# Reshaping an antibody interface with a bacterial nucleotidyltransferase

The starting design is an antibody Fv modelled against a bacterial nucleotidyltransferase.

Target sequence: MMDDDLDIRWKQRFQNFEKSLKLLEGALAVRSPDIYQRAGMIQFFETTFELSWKMMKDYFEAEGFSDVKSPRAAIKQGFESGLLQEGHAWMELLKDRNLTAHTYDEETAEKVEKLIEGKYIPIIRDLHETFKKLNDA

Starting design: VH: QVQLVQSGAEVKKPGASVKVSCKAFGYTDTNYAIHWVRQAPGQGLEWVGWIVIGNGFTRYAQKFQGRVTMTRDTSISTAYMELSRLRSDDTAVYYCARSRFVGPQKLASWGQGTMVTVSS VL: DIQMTQSPSSVSASVGDRVTIACQASQYISRRVNWYQQRPGKAPQLLIYKTRNLHSGVPSRFSGSGSGTDFTLTINSLQPEDFATYYCQQYNNEDLTFGGGTKLEIK

Backbone model:
Amino acid sequence: MMDDDLDIRWKQRFQNFEKSLKLLEGALAVRSPDIYQRAGMIQFFETTFELSWKMMKDYFEAEGFSDVKSPRAAIKQGFESGLLQEGHAWMELLKDRNLTAHTYDEETAEKVEKLIEGKYIPIIRDLHETFKKLNDA
Amino acid sequence: QVQLVQSGAEVKKPGASVKVSCKAFGYTDTNYAIHWVRQAPGQGLEWVGWIVIGNGFTRYAQKFQGRVTMTRDTSISTAYMELSRLRSDDTAVYYCARSRFVGPQKLASWGQGTMVTVSS
Amino acid sequence: DIQMTQSPSSVSASVGDRVTIACQASQYISRRVNWYQQRPGKAPQLLIYKTRNLHSGVPSRFSGSGSGTDFTLTINSLQPEDFATYYCQQYNNEDLTFGGGTKLEIK
């Protein structure tokens, strides 16, 4: 049925989110990355964020919430539904992800890498743990 | 096992306020919401609202907007519901119930209920 | 505001009977219905979530069905411990609403 198909969709998205997060974590573990390794880390960050908000979108649709049509709407609904504990930090993450879309500047790339490792990875891991519990239920 | 234990019965006069507590046992995290549901004598169940424990976000049924406040103290695993400007038709048993964050909004764990009587 | 209209308001039945309780939503809610049992003087207990899924520990004689606006709870081979009031609950929107209840009396 349609609702069963929507449950399958967010679970499949969750699997891809997990894979992308593992890749991001691996890229962040590289000591003294060169410019290509840093560019790859930023790409994994952008992909992981894209998967995170689309995973939430798919989950909300399966659970009967209004259609979520943007990353900002997904973050707002995620906070109000309790999927996200740090709504403000996720909004800052969105801002910095948009900034990385034009990251050919090494200084900007280094700043974003520091924020990803120190600030954004913890909140992304929180979301992963939340969805792991939902998926295992 | 998850247990929800509520504060004891209250008798109040019209115009007063009441604050009911709900303490959660068996939780190791804050990844849940507490709902409040009331039941007037001989009547059905009525949802009052919820609080997301992890971040404090609240949502109240339209009927209770402006009269209800839900709070929590995560250090003692306790949620609260305060209802103000009480009137006789607020006489009911008030239950707290737990759900996971987002999902079927299934209320799988319930407190024992708190009788609130509003009489002159 | 989604209204849940529950019928009948009460029913009397014998042990071993099959009982069906209906719940109708005021708008399309897909399968977003839960069912609760409440024994006299006790808190409600979850029976069924998402229309047809049995909560852990609920006997298989309970079943749920429906989609859209029309939902049913069925109790096959009624037992003495099934004497209770039954409530449906929708969760299609953020605000939850319950049906008016069906009191089941065992003869």
């Amino acid at each position: 049925m349609m609702d069963d198909d929507l449950d399958i969709r967010w679970k499949q998205r969750f699997q891809n989110f997990e894979k992308s997060l593992k890749l991001l974590e691996g890229a962040l573990a590289v000591r003294s990355p060169d410019i290509y390794q840093r560019a790859g880390m930023i790409q994994f960050f952008e992909t992981t964020f894209e998967l995170s908000w689309k995973m939430m979108k798919d989950y909300f649709e399966a659970e009967g919430f209004s259609d979520v049509k943007s990353p900002r709407a997904a973050i707002k609904q995620g906070f109000e539904s309790g999927l996200l504990q740090e709504g403000h930090a996720w909004m800052e993450l969105l801002k910095d992800r948009n900034l990385t879309a034009h990251t050919y500047d090494e200084e900007t790339a280094e700043k974003v890498e520091k924020l990803i490792e120190g600030k954004y990875i913890p909140i992304i891991r929180d979301l992963h743990e939340t969805f792991k519990k939902l998926n295992d239920a | 096992q998850v247990q929800l234990v509520q504060s004891g019965a209250e008798v109040k006069k019209p115009g007063a306020s009441v604050k009911v507590s709900c303490k959660a046992f068996g939780y190791t995290d804050t990844n849940y919401a507490i709902h409040w549901v009331r039941q007037a004598p001989g009547q059905g169940l009525e949802w009052v609202g919820w609080i997301v424990i992890g971040n404090g976000f609240t949502r109240y049924a339209q009927k209770f907007q402006g009269r209800v406040t839900m709070t929590r103290d995560t250090s003692i695993s306790t949620a609260y519901m305060e209802l103000s400007r009480l009137r006789s038709d607020d006489t009911a048993v008030y239950y707290c119930a737990r759900s996971r964050f987002v999902g079927p909004q299934k209320l799988a764990s319930w407190g024992q209920g708190t009788m609130v009587t509003v009489s002159s | 505001d989604i209204q849940m209209t529950q019928s009948p308001s009460s029913v009397s039945a014998s042990v071993g009977d099959r009982v069906t309780i209906a719940c109708q939503a005021s708008q399309y809610i897909s399968r977003r219905v839960n069912w609760y049992q409440q024994r006299p003087g006790k808190a409600p207990q979850l029976l069924i979530y998402k229309t047809r899924n049995l909560h852990s520990g609920v006997p298989s004689r309970f079943s749920g069905s429906g989609s859209g606006t029309d939902f049913t709870l069925t109790i096959n081979s009624l037992q003495p411990e099934d004497f209770a009031t039954y409530y449906c609950q929708q969760y299609n929107n953020e605000d939850l609403t319950f049906g008016g209840g069906t009191k089941l009396e065992i003869k």

All structures and outcomes here are computed, so each verdict reflects a predicted interface score and not a measured affinity. Residues are numbered sequentially along each chain, without an antibody numbering scheme.

The heavy-chain CDR-H2 loop lies along the target stretch from Phe79 to Gln85, where a helix gives way to a loop. CDR-H3 meets target Tyr59, Phe65, Ser81 and Thr130, while heavy-chain Asp29 in CDR-H1 pairs with target Lys133. Light-chain Arg31, Arg32 and Lys50 form salt bridges with aspartates near the target's N-terminus.

Each variant makes one change to the reference, the best design so far. The starting design is the first reference.

## 1. Heavy-chain Asn55Asp

Heavy-chain Asn55Asp is predicted to impair binding severely and is set aside. In the reference, this CDR-H2 asparagine hydrogen-bonds to the backbone of target Phe79 and Leu84 and rests against Phe79 and Gln85. The variant cannot be placed reliably on the target. Aspartate has nearly the same shape but cannot donate side-chain hydrogen bonds, and its charge is probably unwelcome beside backbone carbonyls.

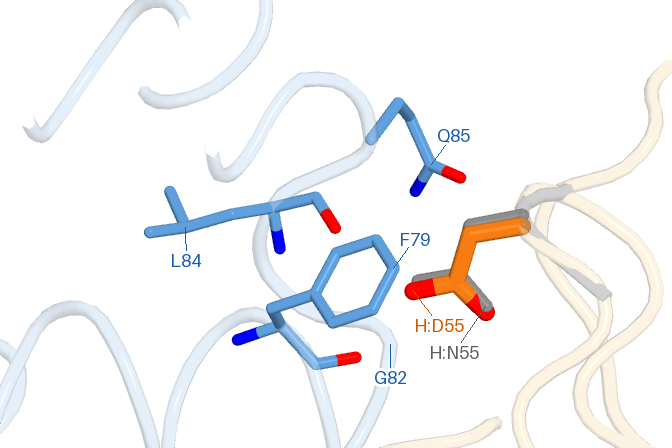
Heavy-chain Asn55Asp laid onto the reference pose, with the old side chain in gray, the new one in orange, and target Phe79, Gly82, Leu84 and Gln85 in blue. Throughout, dashed lines are the polar contacts of just the one model drawn; the text goes by what most predictions agree on, which may be fewer bonds.

## 2. Heavy-chain Val52Asn

Heavy-chain Val52Asn gives a much poorer predicted binder, so valine stays. This CDR-H2 residue sits against target Gly82, and with asparagine no dependable binding arrangement emerges. Glycine lets a neighbor approach the backbone closely, and a polar amide there may shed water without finding a hydrogen-bond partner.

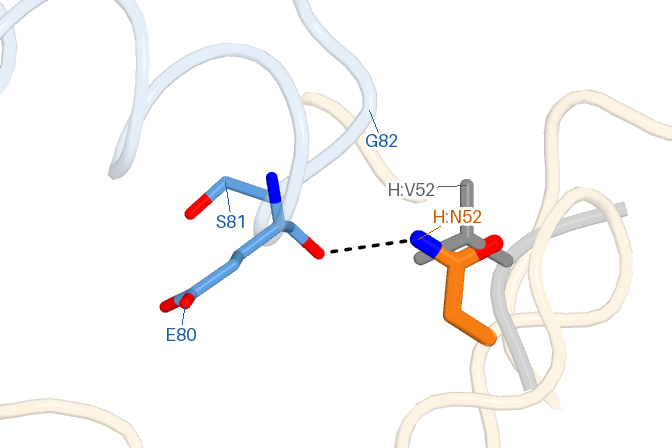
Heavy-chain Val52Asn beside target Glu80, Ser81 and Gly82.

## 3. Heavy-chain Asp29Phe

Heavy-chain Asp29Phe is far inferior by the score and is dropped. The aspartate forms a salt bridge with target Lys133, whereas the variant's position on the target is uncertain. Losing the charge pair is a plausible cause, though the bulk of the ring could also contribute.

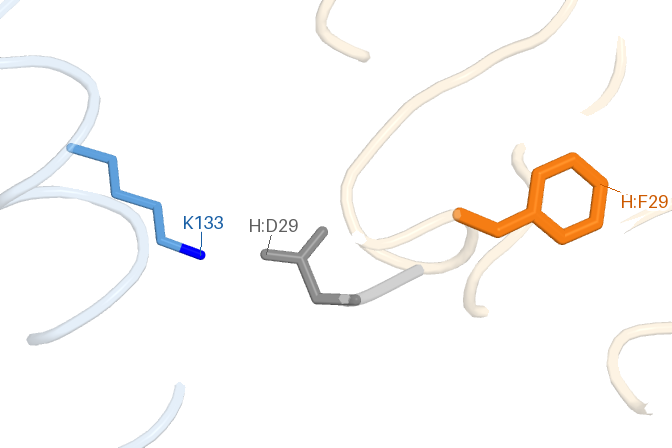
Heavy-chain Asp29Phe laid onto the reference pose, near target Lys133.

## 4. Heavy-chain Gly103Tyr

Heavy-chain Gly103Tyr leaves predicted binding about the same, and the reference stands. In CDR-H3, the glycine backbone hydrogen-bonds to target Tyr59. Tyrosine instead leans on target Glu63, so the new contact may simply offset the lost one.

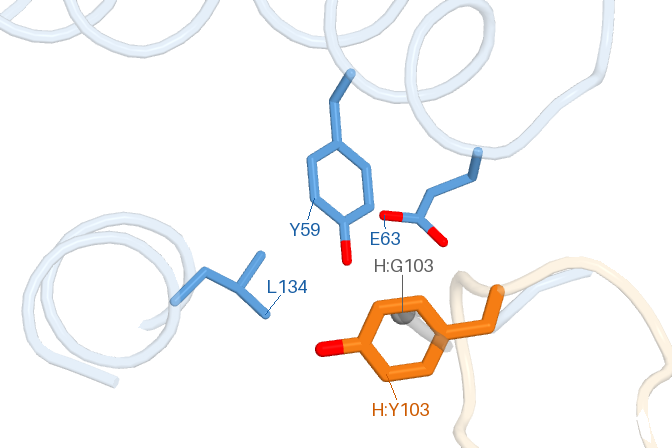
Heavy-chain Gly103Tyr with target Tyr59, Glu63 and Leu134.

## 5. Heavy-chain Phe57Asp

Heavy-chain Phe57Asp is predicted to impair binding greatly and is not kept. The CDR-H2 ring lies against target Glu80, and the aspartate variant yields no trustworthy model of the complex. The change removes a broad packing surface and would bring two negative charges together, either of which could be costly.

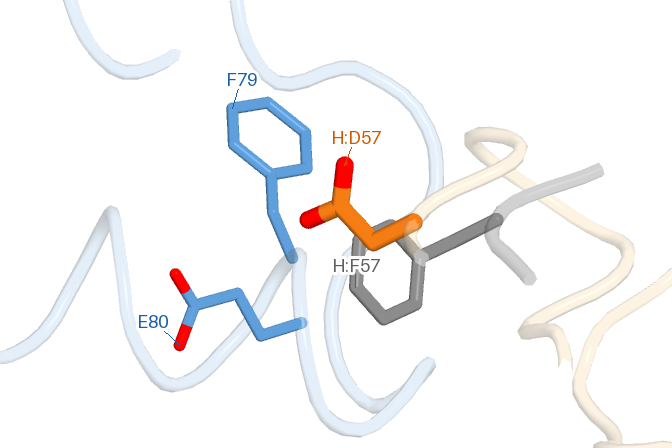
Heavy-chain Phe57Asp beside target Phe79 and Glu80.

## 6. Heavy-chain Gly103Leu

Heavy-chain Gly103Leu is predicted to improve binding, and this variant becomes the reference. Glycine's backbone hydrogen bond to target Tyr59 gives way to leucine packing against target Glu63 and Phe65. The branched, nonpolar side chain probably fills space that glycine leaves empty, and it engages the Phe65 ring, which tyrosine does not in variant 4.

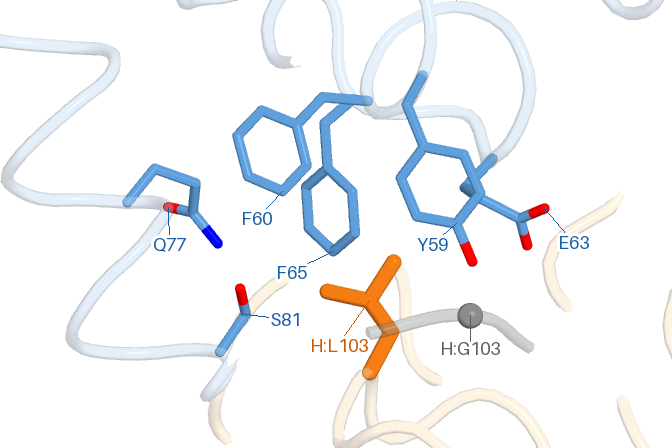
Heavy-chain Gly103Leu, with the old binder laid onto the new pose, among target Tyr59, Phe60, Glu63 and Phe65.

## 7. Heavy-chain Asn31Asp

Heavy-chain Asn31Asp scores about level with the reference and is not adopted. The CDR-H1 asparagine only grazes target Gln85 and Lys133, while aspartate makes a salt bridge with that lysine. A new charge pair need not be a net gain, perhaps because both partners are already well solvated by water.

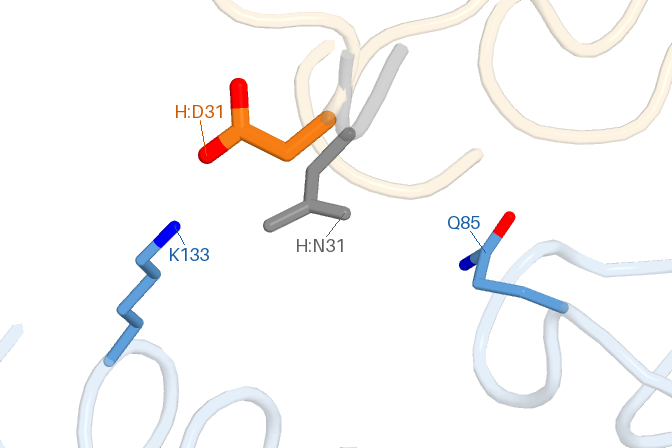
Heavy-chain Asn31Asp near target Gln85 and Lys133.

## 8. Heavy-chain Phe57Arg

With heavy-chain Phe57Arg, the design is a far poorer predicted binder, and phenylalanine remains. In the current reference the ring contacts both target Phe79 and Glu80. Arginine could in principle pair with the glutamate, yet the variant finds no convincing placement. This suggests that packing matters more here than complementary charge.

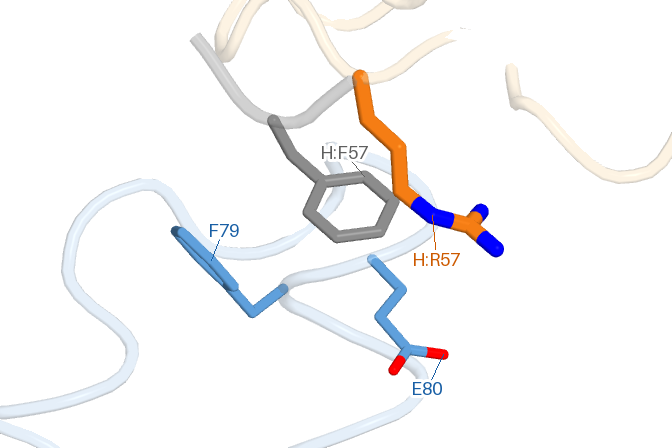
Heavy-chain Phe57Arg beside target Phe79 and Glu80.

## 9. Heavy-chain Asn31Tyr

Heavy-chain Asn31Tyr makes little difference to predicted binding, so the reference is unchanged. Where asparagine brushes target Gln85 and Lys133, the longer tyrosine hydrogen-bonds to target Asp126. Light-chain Arg31 also gains a salt bridge with target Asp3. Since two quite different replacements add contacts without benefit, heavy-chain position 31 appears peripheral.

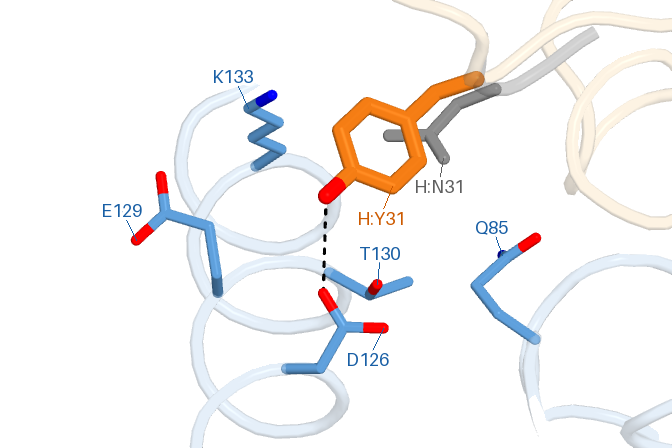
Heavy-chain Asn31Tyr with target Gln85, Asp126 and Lys133.

## 10. Heavy-chain Phe57Met

Heavy-chain Phe57Met is greatly inferior by the score and is discarded. The ring's fit against target Phe79 and Glu80 has no reliable counterpart, because the variant's placement is unresolved. Methionine is nonpolar but flexible, so hydrophobic character alone seems insufficient. The flat, rigid ring is probably what suits this surface.

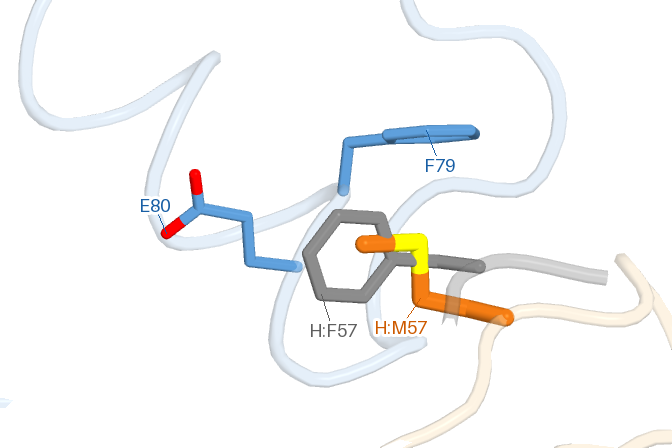
Heavy-chain Phe57Met beside target Phe79 and Glu80.

## 11. Light-chain Asn92Ser

Light-chain Asn92Ser gives a better predicted binder and is carried forward. The CDR-L3 asparagine has no persistent contact with the target, and serine only skims target Phe65.

The larger differences lie elsewhere. Heavy-chain Val102 gains a backbone-to-backbone hydrogen bond with target Ser81, light-chain Arg32 settles against target Phe65, and light-chain Asn93 hydrogen-bonds to target Gln77. A close approach of like charges, light-chain Glu94 and target Glu80, also disappears. The smaller residue probably acts indirectly, letting nearby loops seat better.

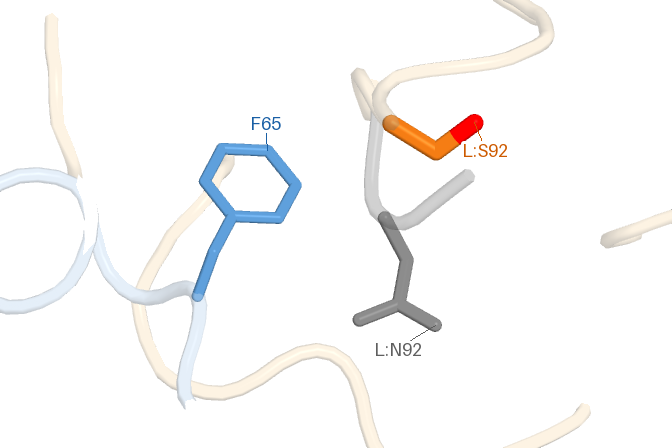
Light-chain Asn92Ser near target Phe65.

## 12. Light-chain Arg32Tyr

Light-chain Arg32Tyr is predicted to impair binding sharply, so arginine is retained. This CDR-L1 arginine hydrogen-bonds to the backbone of target Gly64 and lies against Phe65. Tyrosine bonds instead to the backbone of target Glu61 and contacts Glu63 and Gly64.

Elsewhere, heavy-chain Asn55 loses its packing with target Gln85, heavy-chain Arg59 its salt bridge with target Glu80, and light-chain Asn93 its hydrogen bond to target Gln77. Light-chain Glu94 again approaches target Glu80. The ring seems to be accommodated at the expense of the wider interface.

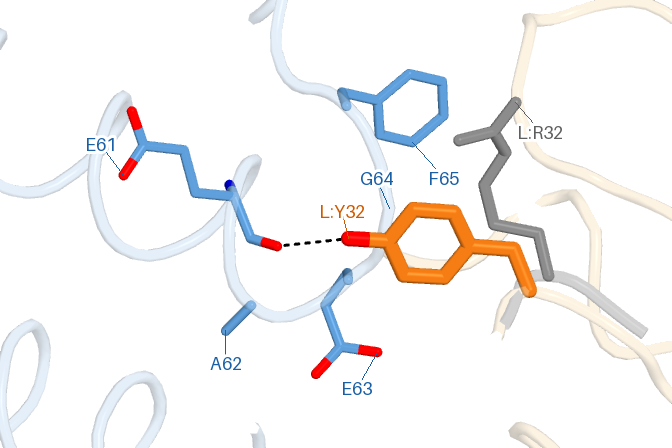
Light-chain Arg32Tyr along target Glu61, Ala62, Glu63, Gly64 and Phe65.

## 13. Heavy-chain Phe57Arg

Heavy-chain Phe57Arg, now made in the reference carrying light-chain Ser92, is again far inferior by the score and is left behind. The ring that covers target Phe79 and Glu80 is gone, and no credible complex is predicted. The gains from the light-chain change apparently cannot make up for it.

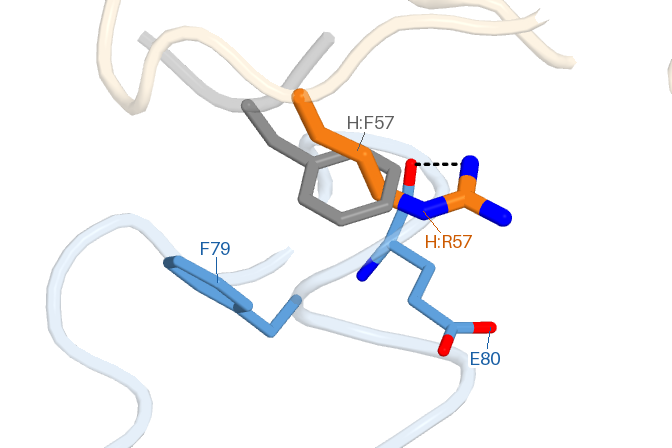
Heavy-chain Phe57Arg with target Phe79 and Glu80.

## 14. Heavy-chain Leu103Tyr

Heavy-chain Leu103Tyr produces a much poorer predicted binder, and leucine stays. Leucine now nestles against target Phe60 and Phe65, whereas tyrosine contacts Glu63 and Phe65. Contacts that arrived with variant 11 also vanish: heavy-chain Val102 with target Ser81, light-chain Arg32 with target Phe65, and light-chain Asn93 with target Gln77.

Tyrosine thus matches glycine in variant 4 but falls well short of leucine here. Its size or its polar hydroxyl may keep it from exploiting this nonpolar patch.

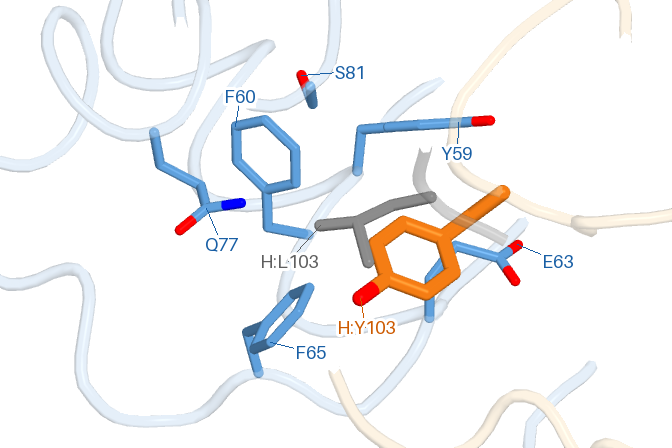
Heavy-chain Leu103Tyr among target Phe60, Glu63, Phe65, Gln77 and Ser81.

## 15. Light-chain Asn93Leu

Light-chain Asn93Leu is superior by the score and joins the reference. The CDR-L3 asparagine touches and hydrogen-bonds to target Gln77. Leucine gives up the bond but keeps the contact and extends to target Phe60 and Phe65.

Heavy-chain Leu103 also gains packing with target Tyr59, while heavy-chain Phe101 loses its packing with target Thr130 and heavy-chain Val102 its backbone bond to target Ser81. Burying more of the aromatic patch probably outweighs these losses.

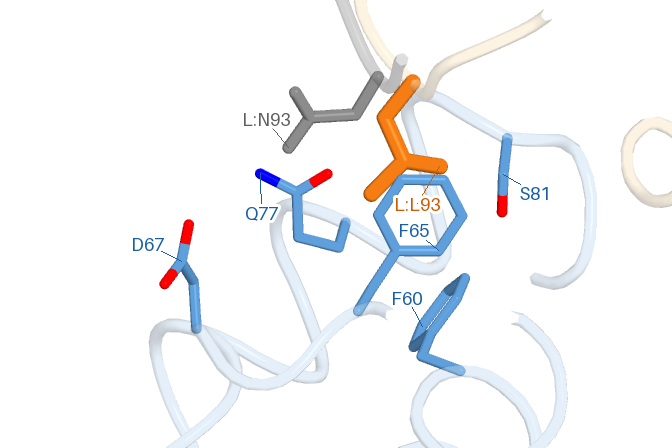
Light-chain Asn93Leu with target Phe60, Phe65, Asp67, Gln77 and Ser81.

## 16. Heavy-chain Leu103Phe

Heavy-chain Leu103Phe is essentially neutral by the score, so the reference keeps leucine. Both residues make a backbone hydrogen bond to target Tyr59 and pack against Tyr59, Phe60, Glu63 and Phe65. Elsewhere, a like-charge approach between heavy-chain Arg59 and target Lys76 is relieved, but light-chain Lys50 loses packing with target Glu63.

A ring evidently fits, which points to the hydroxyl as tyrosine's likely drawback. That inference is tentative, since the two rings are tested in different references.

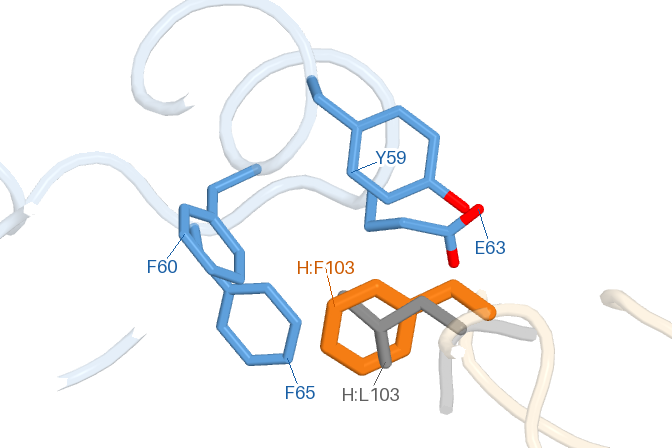
Heavy-chain Leu103Phe among target Tyr59, Phe60, Glu63 and Phe65.

## 17. Light-chain Arg31Phe

Light-chain Arg31Phe gives a comparable predicted binder and is not taken up. The CDR-L1 arginine hydrogen-bonds to the backbone of target Met1 and lies along Met1, Met2 and Asp3. Phenylalanine contacts target Asp3, Glu63 and Gly64.

Light-chain Arg32 switches its hydrogen bond from the backbone of target Glu63 to that of Gly64. Hydrogen bonds from heavy-chain Leu103 to target Tyr59 and from light-chain Tyr91 to target Glu63 are lost. The new packing may roughly balance what is given up.

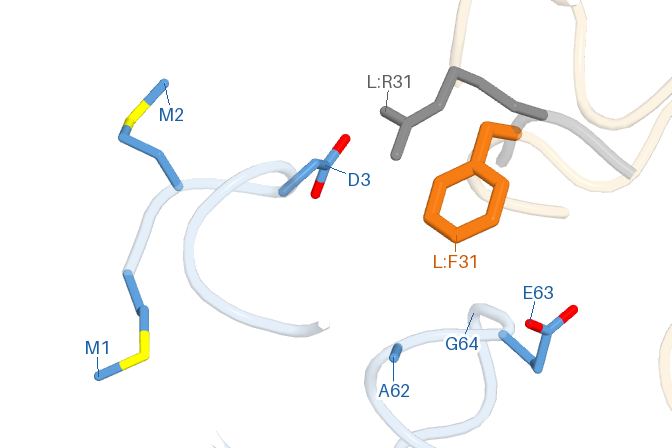
Light-chain Arg31Phe near target Met1, Met2, Asp3, Glu63 and Gly64.

## The final design and what the target favors

The best design overall is variant 15, which combines heavy-chain Gly103Leu with light-chain Asn92Ser/Asn93Leu. It is a far better predicted binder than the start, and its interface is modelled with confidence.

Final design: VH: QVQLVQSGAEVKKPGASVKVSCKAFGYTDTNYAIHWVRQAPGQGLEWVGWIVIGNGFTRYAQKFQGRVTMTRDTSISTAYMELSRLRSDDTAVYYCARSRFVLPQKLASWGQGTMVTVSS VL: DIQMTQSPSSVSASVGDRVTIACQASQYISRRVNWYQQRPGKAPQLLIYKTRNLHSGVPSRFSGSGSGTDFTLTINSLQPEDFATYYCQQYSLEDLTFGGGTKLEIK

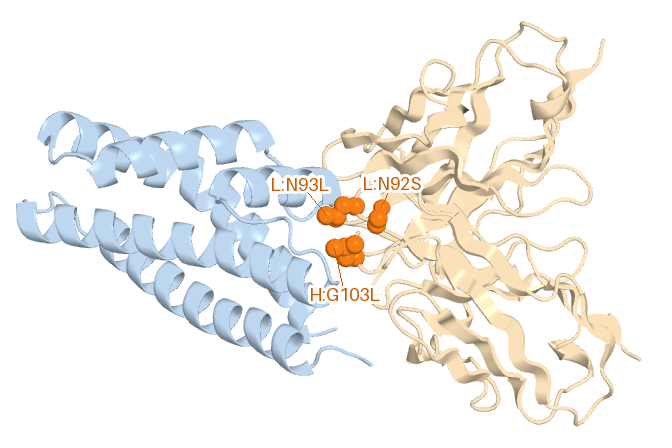
The whole final complex, with the target in pale blue, the binder in pale orange, and side chains that differ from the start as orange spheres.

The predictions favor nonpolar coverage of target Phe60 and Phe65 from both chains: leucine or phenylalanine at heavy-chain 103, and leucine at light-chain 93. A small serine at light-chain 92 helps, apparently through its neighbors.

Around this patch, they favor keeping the original anchors. In the heavy chain these are the Asn55 amide at the target backbone, the Phe57 ring over target Phe79 and Glu80, nonpolar Val52, and acidic Asp29 opposite target Lys133. In the light chain, Arg32 is preferred beside target Glu63 to Phe65. Position 31 of either chain tolerates the replacements tried, without gain.

The predictions argue against replacing heavy-chain Phe57 with a charged or flexible side chain, putting negative charge at heavy-chain 55, or using tyrosine in place of heavy-chain Leu103 or light-chain Arg32. Extra polar contacts at the rim bring little predicted benefit compared with well-fitted nonpolar packing on the target's aromatic patch.